A largely helical protein surface poses a problem of mixed chemistry when its leucines, methionines and aromatic rings lie beside an aspartate, a histidine and a lysine. A binder has to cover the greasy parts without burying polar groups that are left with no partner. The target here was a DUF2605 domain-containing protein from Cyanophyceae, and the binder was a 91-residue minibinder.

Target sequence: MNNSELLKQVLDPLLEDYHYWFDRSQELLESGPLEVISAADQSQLLAQVRDAQAELRAAESLYRLSENEVGIDPKLMAKWHRLLMACADLGLKYRQHRYPAE

Starting binder: MDEDEFEEEVAEIVEEAMEELEEKLEEFLKNRPPEVRREIEELAEEVEELLRALARSKGLTPSSLKSLAKYYVANFVDEVDKIIRKADRNQ

The two are predicted to dock like this:
């Protein structure tokens, strides 16, 4: 197996996961005021998620147009991961606030 | 999955990726000029930092974290190949 095939086997499912989790994060942030975060911070986080979704689509397009030969910058993927961690922490706080003891 | 089980699974994912990185690094440094070795070592240090950051992860599944760790190592290999090819052209 050449490195290009290895990158595809690893990268394709990872891109699917990033799309899924960003979409879920966007849905949460758009669902209304979460109360566990200021409205300004919530708006900023939503903007960051939307920017990341655009970055992901652009990077994925280049990856596909190059027939999987142009990879995605690992530092960019790490940035997206950190954003998803922030969204996951917010989601947990929101659930605990809304459904305490459940 | 409780927090302790998650932390243990993530630690194992990161440890396995670190071991693979070290094996690849050892192979790539053989018979390289000092400036090429330094370049490869600097890249490896960046990848090690990315892998250590994964150890502090939460909110994503272990499967996603494992894929990310594997991608970091695979990308390292691809970037080292570019360094070596550039060095061969410039000799």
């Amino acid at each position: 197996m050449n490195n290009s095939e290895l990158l595809k086997q690893v990268l394709d499912p990872l891109l699917e996961d990033y799309h899924y989790w960003f979409d879920r994060s966007q849905e949460l942030l758009e669902s209304g005021p979460l109360e566990v975060i200021s409205a300004a911070d919530q708006s900023q986080l939503l903007a960051q998620v939307r920017d990341a979704q655009a970055e992901l689509r652009a990077a994925e397009s280049l990856y596909r147009l190059s027939e999987n030969e142009v990879g995605i910058d690992p530092k960019l993927m790490a940035k997206w991961h950190r954003l998803l961690m922030a969204c996951a922490d917010l989601g947990l706080k929101y659930r605990q606030h809304r459904y305490p003891a459940e | 999955m409780d927090e302790d089980e998650f932390e243990e699974e993530v630690a194992e994912i990161v440890e396995e990726a670190m071991e693979e990185l070290e094996e690849k690094l050892e192979e790539f440094l053989k018979n390289r000029p000092p400036e090429v070795r330094r370049e490869i070592e600097e890249l490896a240090e960046e990848v090690e930092e990315l892998l250590r950051a994964l150890a502090r992860s939460k909110g994503l599944t272990p499967s996603s974290l494992k894929s990310l760790a594997k991608y970091y190592v695979a990308n390292f290999v691809d970037e080292v190949d570019k360094i070596i090819r550039k060095a061969d052209r410039n000799q």

All structures and effects on binding described here were computed rather than measured, and they may be mistaken.

In the starting model, the binder's third helix supplied most of the contacts, lying against target L7, V10, L11, L14 and D17 on one side and target I72, P74, M77 and H81 on the other. Binder L60, in the preceding loop, rested on target W21 and H81, while E46 in the binder's second helix formed a salt bridge with target K75.

The first mutant, S64T, gave a large predicted gain over the start. Serine at this third-helix position had hydrogen-bonded to target D17. Threonine kept that bond, packed against D17 as well, and added a hydrogen bond to target W21. Nearby, binder S57 gained a hydrogen bond to target H81, and binder T61 settled against W21. The extra methyl group probably added packing while steering the hydroxyl toward its partners. This mutant became the running best.

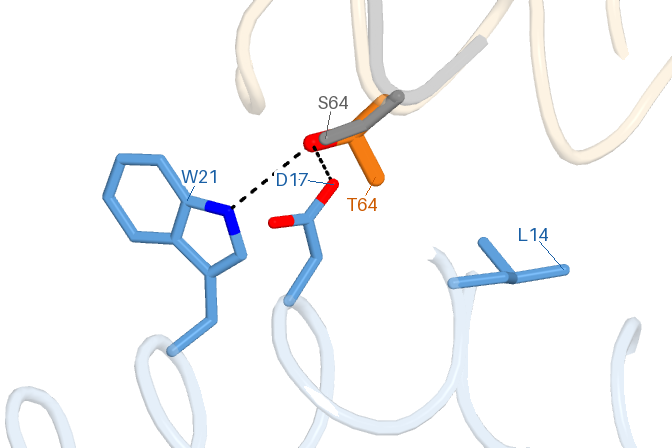
S64T, with the old side chain in gray, the new one in orange, and target L14, D17 and W21 in blue. Only one of the repeated predictions is pictured each time, with dashes for its possible hydrogen bonds; the text goes by what most predictions agree on, which may be fewer bonds.

With L50I, the modelled interaction became much weaker. Leucine in the binder's second helix had only grazed target P74 and A78, yet the isoleucine mutant could not be placed reliably on the target. Such light contacts do not explain the loss, though branching closer to the backbone may have disturbed the binder's own packing.

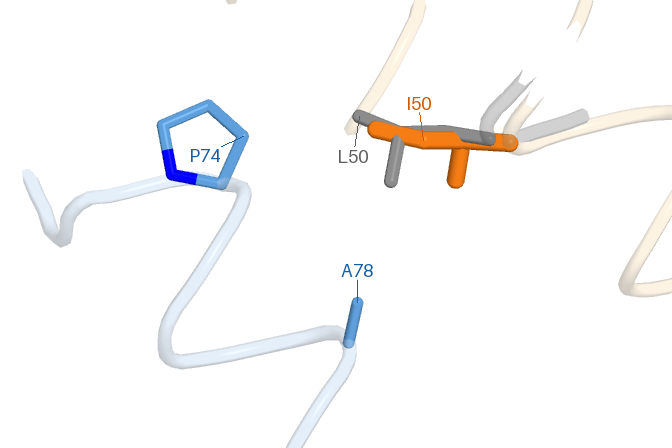
L50I beside target P74 and A78.

Y71D produced a large predicted loss. From the third helix, the tyrosine had lain among target L7, V10, L11, L14, I72 and M77 and hydrogen-bonded to the backbone of I72. No dependable complex emerged with aspartate, which presumably was too short to fill this space and brought a charge into nonpolar surroundings.

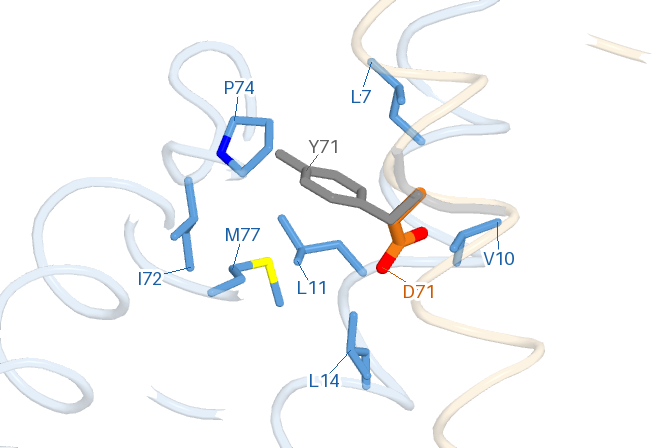
Y71D laid onto the earlier design's pose, among target L7, V10, L11, L14, I72 and M77.

L68Q, one helical turn earlier, also weakened the modelled interaction sharply. The leucine had bridged target L14, M77 and H81, and with glutamine the binding arrangement became uncertain. The side chains are similar in size, but an amide is costly to remove from water, which may have counted against it here.

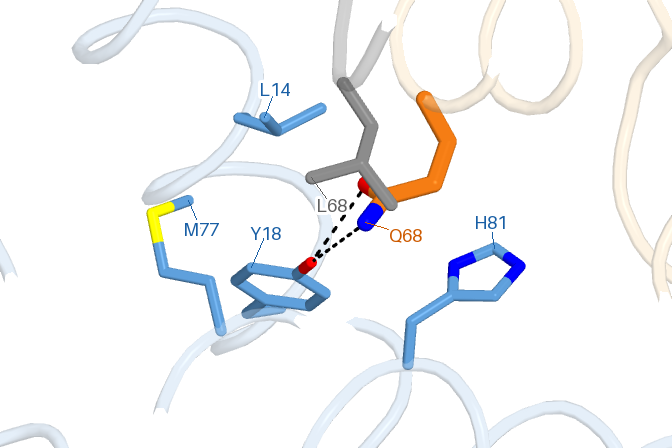
L68Q with target L14, Y18, M77 and H81.

For A74P, the prediction was a large loss. The binder's alanine had merely brushed target L7, so there was little contact to lose, but the mutant had no trustworthy placement. Proline lacks the backbone NH that a helix needs, and it probably distorted the third helix.

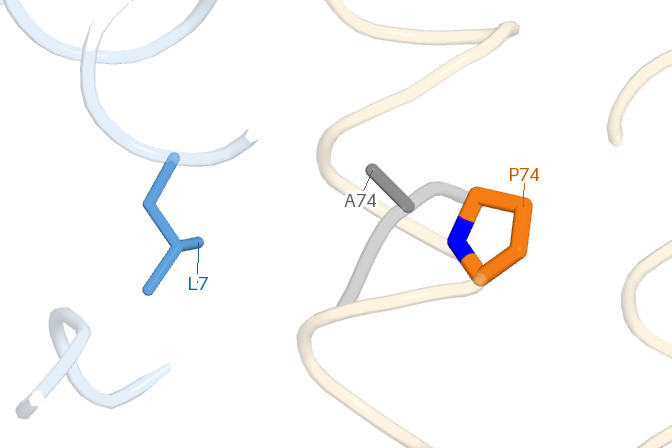
A74P next to target L7.

Y72K made the computed interaction far weaker. This third-helix tyrosine had rested against target P74, a common and favorable pairing of an aromatic ring with proline. The lysine mutant yielded no convincing complex, perhaps because a flexible, charged chain could not replace that flat surface.

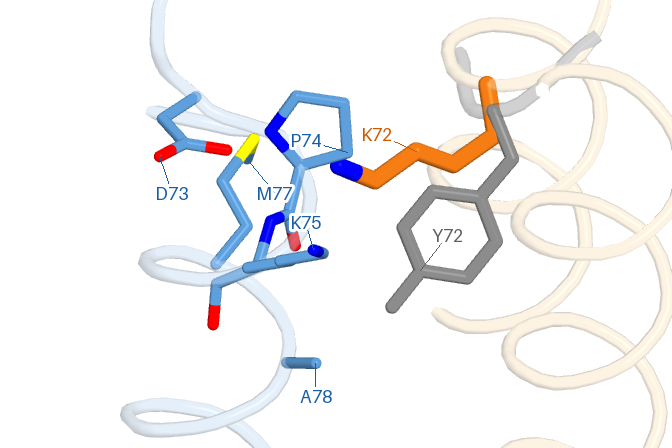
Y72K superimposed on the earlier design's pose, with target D73, P74, K75, M77 and A78.

L60I brought a large predicted loss. Leucine in the binder's loop had touched target W21, H81 and L84, whereas its isomer left the docking unresolved. Since size and hydrophobicity hardly changed, shape was the likely cause: isoleucine branches at the beta carbon, right beside the backbone.

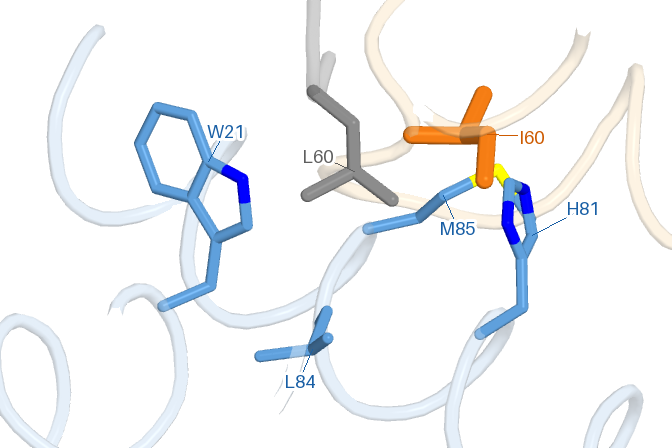
L60I laid onto the earlier design's pose, near target W21, H81, L84 and M85.

The modelled interaction fell steeply with S67V. Serine on the third helix had lain against target L14, and valine gave no reliable arrangement from which to read new contacts. Its short, branched side chain may have crowded the interface close to the helix, but the contacts did not establish that.

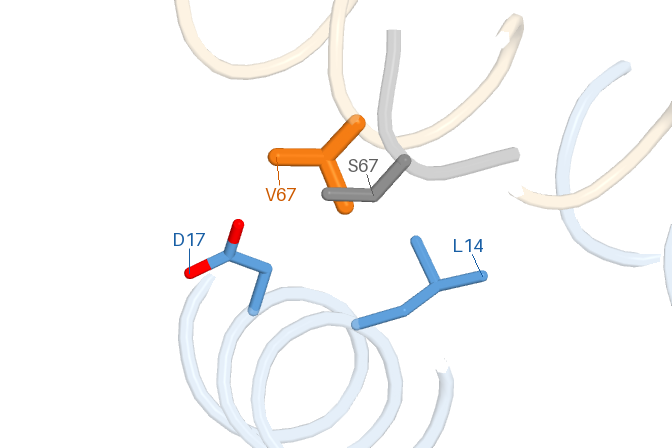
S67V alongside target L14 and D17.

N75R likewise came out as a large predicted loss. The asparagine, further along the third helix, had sat against target P74, and the arginine mutant could not be positioned with confidence. A long, charged side chain may have been hard to accommodate there. The running best still carried S64T alone.

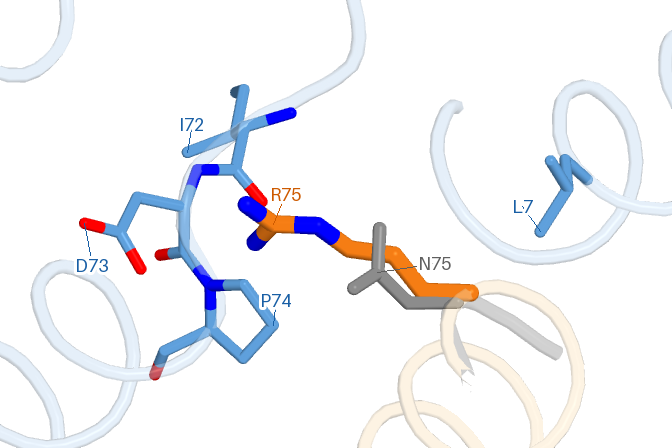
N75R overlaid on the earlier design's pose, with target L7, I72, D73 and P74.

L60W left the modelled interaction essentially unchanged and was not kept. Tryptophan preserved the loop's contacts with target W21, H81 and L84 and also reached target Y18, while binder T61 lost its packing against W21. The changes may have offset each other. That so large a ring was tolerated suggested that isoleucine's difficulty had been shape rather than bulk.

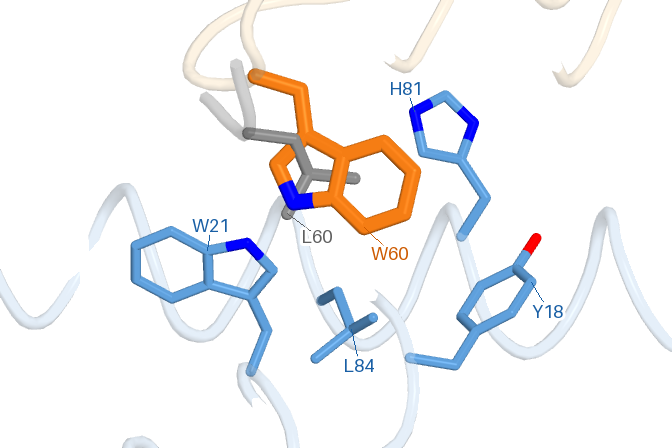
L60W among target Y18, W21, H81 and L84.

Y71F resulted in a large predicted loss. Phenylalanine retained the ring that had nestled among the target's nonpolar residues, but it lacked the hydroxyl for bonding to the backbone of target I72, and no well-defined complex formed in the model. This pointed to the hydrogen bond as an important anchor, one that could have been missed in Y71D too.

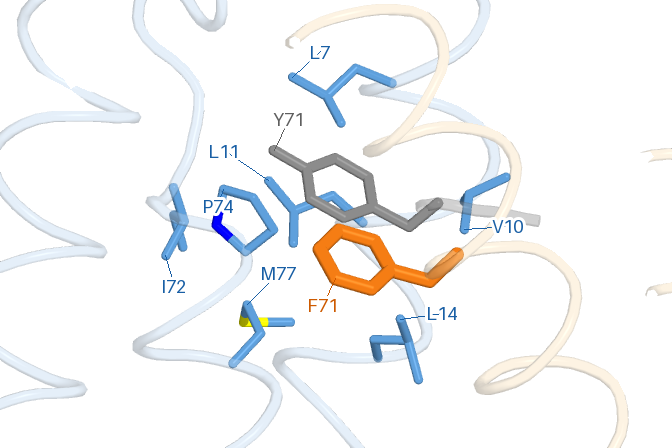
Y71F surrounded by target L7, V10, L11, L14, I72 and M77.

L68V made the modelled interaction much weaker. Valine stayed nonpolar, but it probably could not span target L14, M77 and H81 as leucine had, and the binder's placement became doubtful. Together with the glutamine mutant, this suggested that the position needed both reach and hydrophobicity.

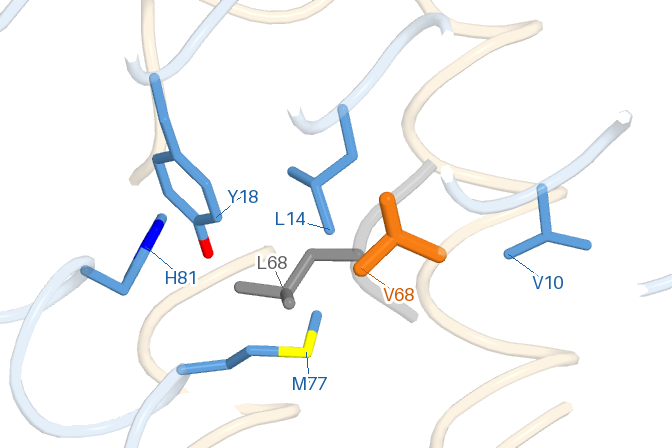
L68V with target V10, L14, Y18, M77 and H81.

A74I gave a predicted gain. Where alanine had only skimmed target L7, isoleucine packed against target L6 and V10. Some packing disappeared elsewhere: binder T61 with target W21, binder Y71 with target V10, and binder D78 with target L7. The new nonpolar coverage apparently outweighed this, and unlike proline, isoleucine could maintain the helix's backbone hydrogen bonds. The running best became S64T+A74I.

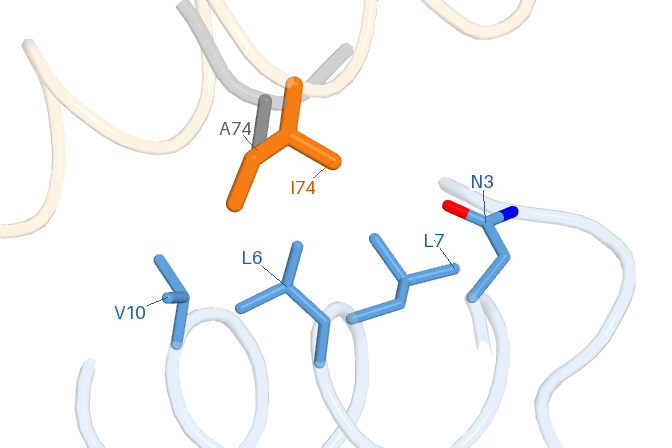
A74I facing target N3, L6, L7 and V10.

R56Q made no appreciable difference to predicted binding. Arginine in the second helix had no persistent partner on the target, and glutamine only just reached target M85. The position seemed peripheral with either side chain, and the substitution was not carried forward.

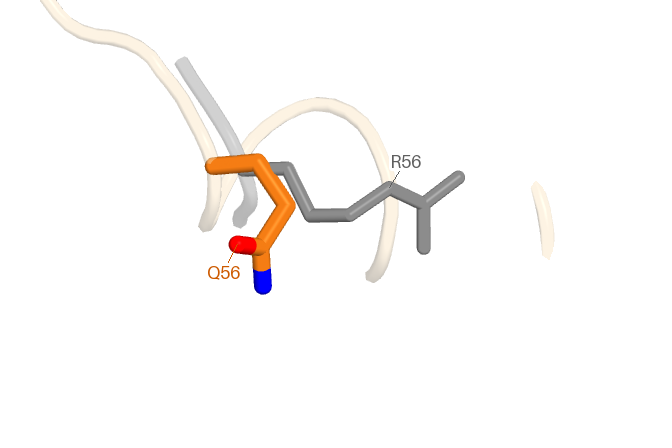
R56Q, with no target residue near enough to be drawn.

With Y71W came a large predicted loss. In the running best, tyrosine had contacted target L7, L11, I72 and M77 and still bonded to the I72 backbone; with tryptophan, no credible placement was found. The indole can donate a hydrogen bond, but from a different spot on a wider ring. All three replacements were consistent with a site requiring tyrosine's particular shape and hydroxyl.

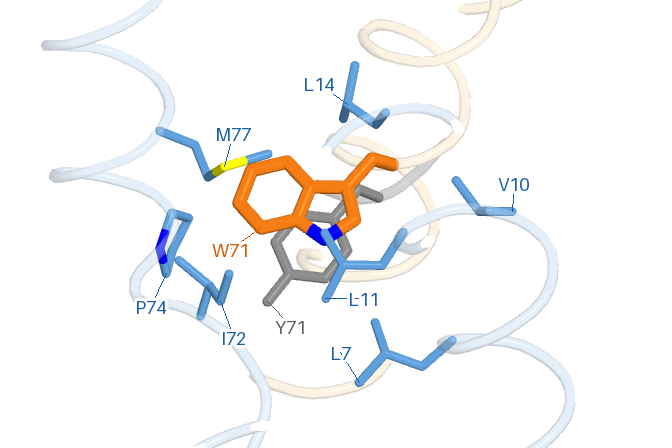
Y71W amid target L7, V10, L11, L14, I72 and M77.

S67L strengthened the modelled interaction. Serine had touched only target L14, whereas leucine covered target V10, P13 and L14, although the salt bridge between binder E46 and target K75 was lost. Hydrophobicity alone would not account for the result, given valine's outcome. Leucine reaches further and suits a helix better, which may explain the contrast, though valine had been tried before A74I was present. The running best was now S64T+S67L+A74I.

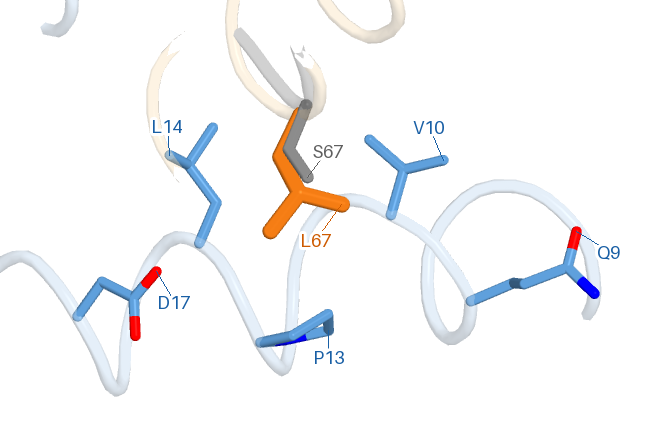
S67L beside target Q9, V10, P13, L14 and D17.

L60I, repeated on this background, again gave a large predicted loss. This time the complex could be interpreted: leucine had packed against target W21 and L84, while isoleucine met H81 and L84 and lost W21. Binder T64, L65 and Y71 also lost their packing against target D17, H81 and L14, respectively. A small change of shape in the loop thus appeared to unsettle the third helix, and leucine stayed.

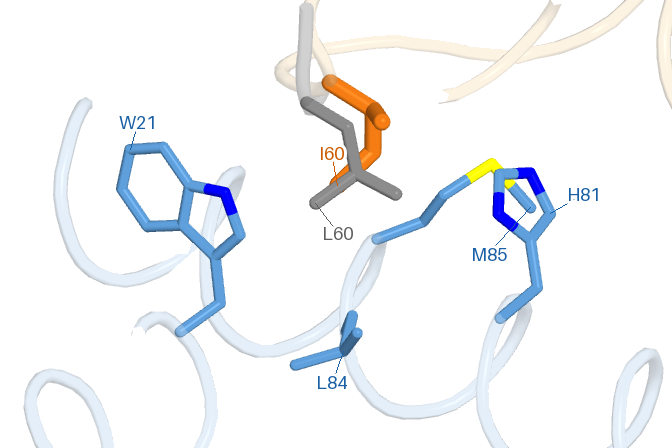
L60I with target W21, H81, L84 and M85.

The best design overall was S64T+S67L+A74I, which had a confidently modelled interface and a large predicted gain over the start.

Final binder: MDEDEFEEEVAEIVEEAMEELEEKLEEFLKNRPPEVRREIEELAEEVEELLRALARSKGLTPSTLKLLAKYYVINFVDEVDKIIRKADRNQ

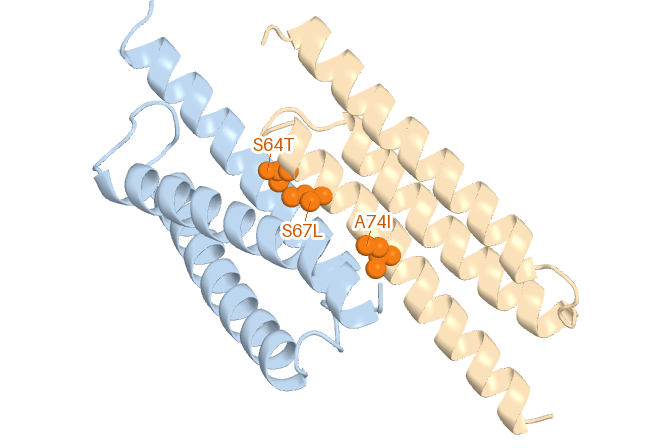
The whole final complex, with the target in pale blue, the binder in pale orange, and the side chains changed by S64T+S67L+A74I as orange spheres.

For this target, the predictions favored a binder helix with well-fitted nonpolar side chains and precisely placed hydrogen bonds. At its center, binder Y71 packed among target L7, L11, L14 and M77 while bonding to the I72 backbone, and binder L68 supplied nonpolar reach toward target L14 and H81. Threonine was preferred to serine at binder position 64, opposite target D17. Leucine at binder position 67 and isoleucine at 74 extended the coverage across target L6, V10, P13 and L14. Around target P74, the models favored keeping binder L50, Y72 and N75, although each was compared with just one alternative. Binder position 60 accepted leucine or tryptophan against target W21 and L84.

The predictions argued against replacing binder Y71 even with another aromatic, making position 68 shorter or polar, putting a long, positively charged residue at 72 or 75, and introducing proline into the contact helix. They also disfavored the beta-branched residues tried at 50, 60, 67 and 68. Since such residues gave predicted gains at 64 and 74, side-chain shape had to be judged position by position.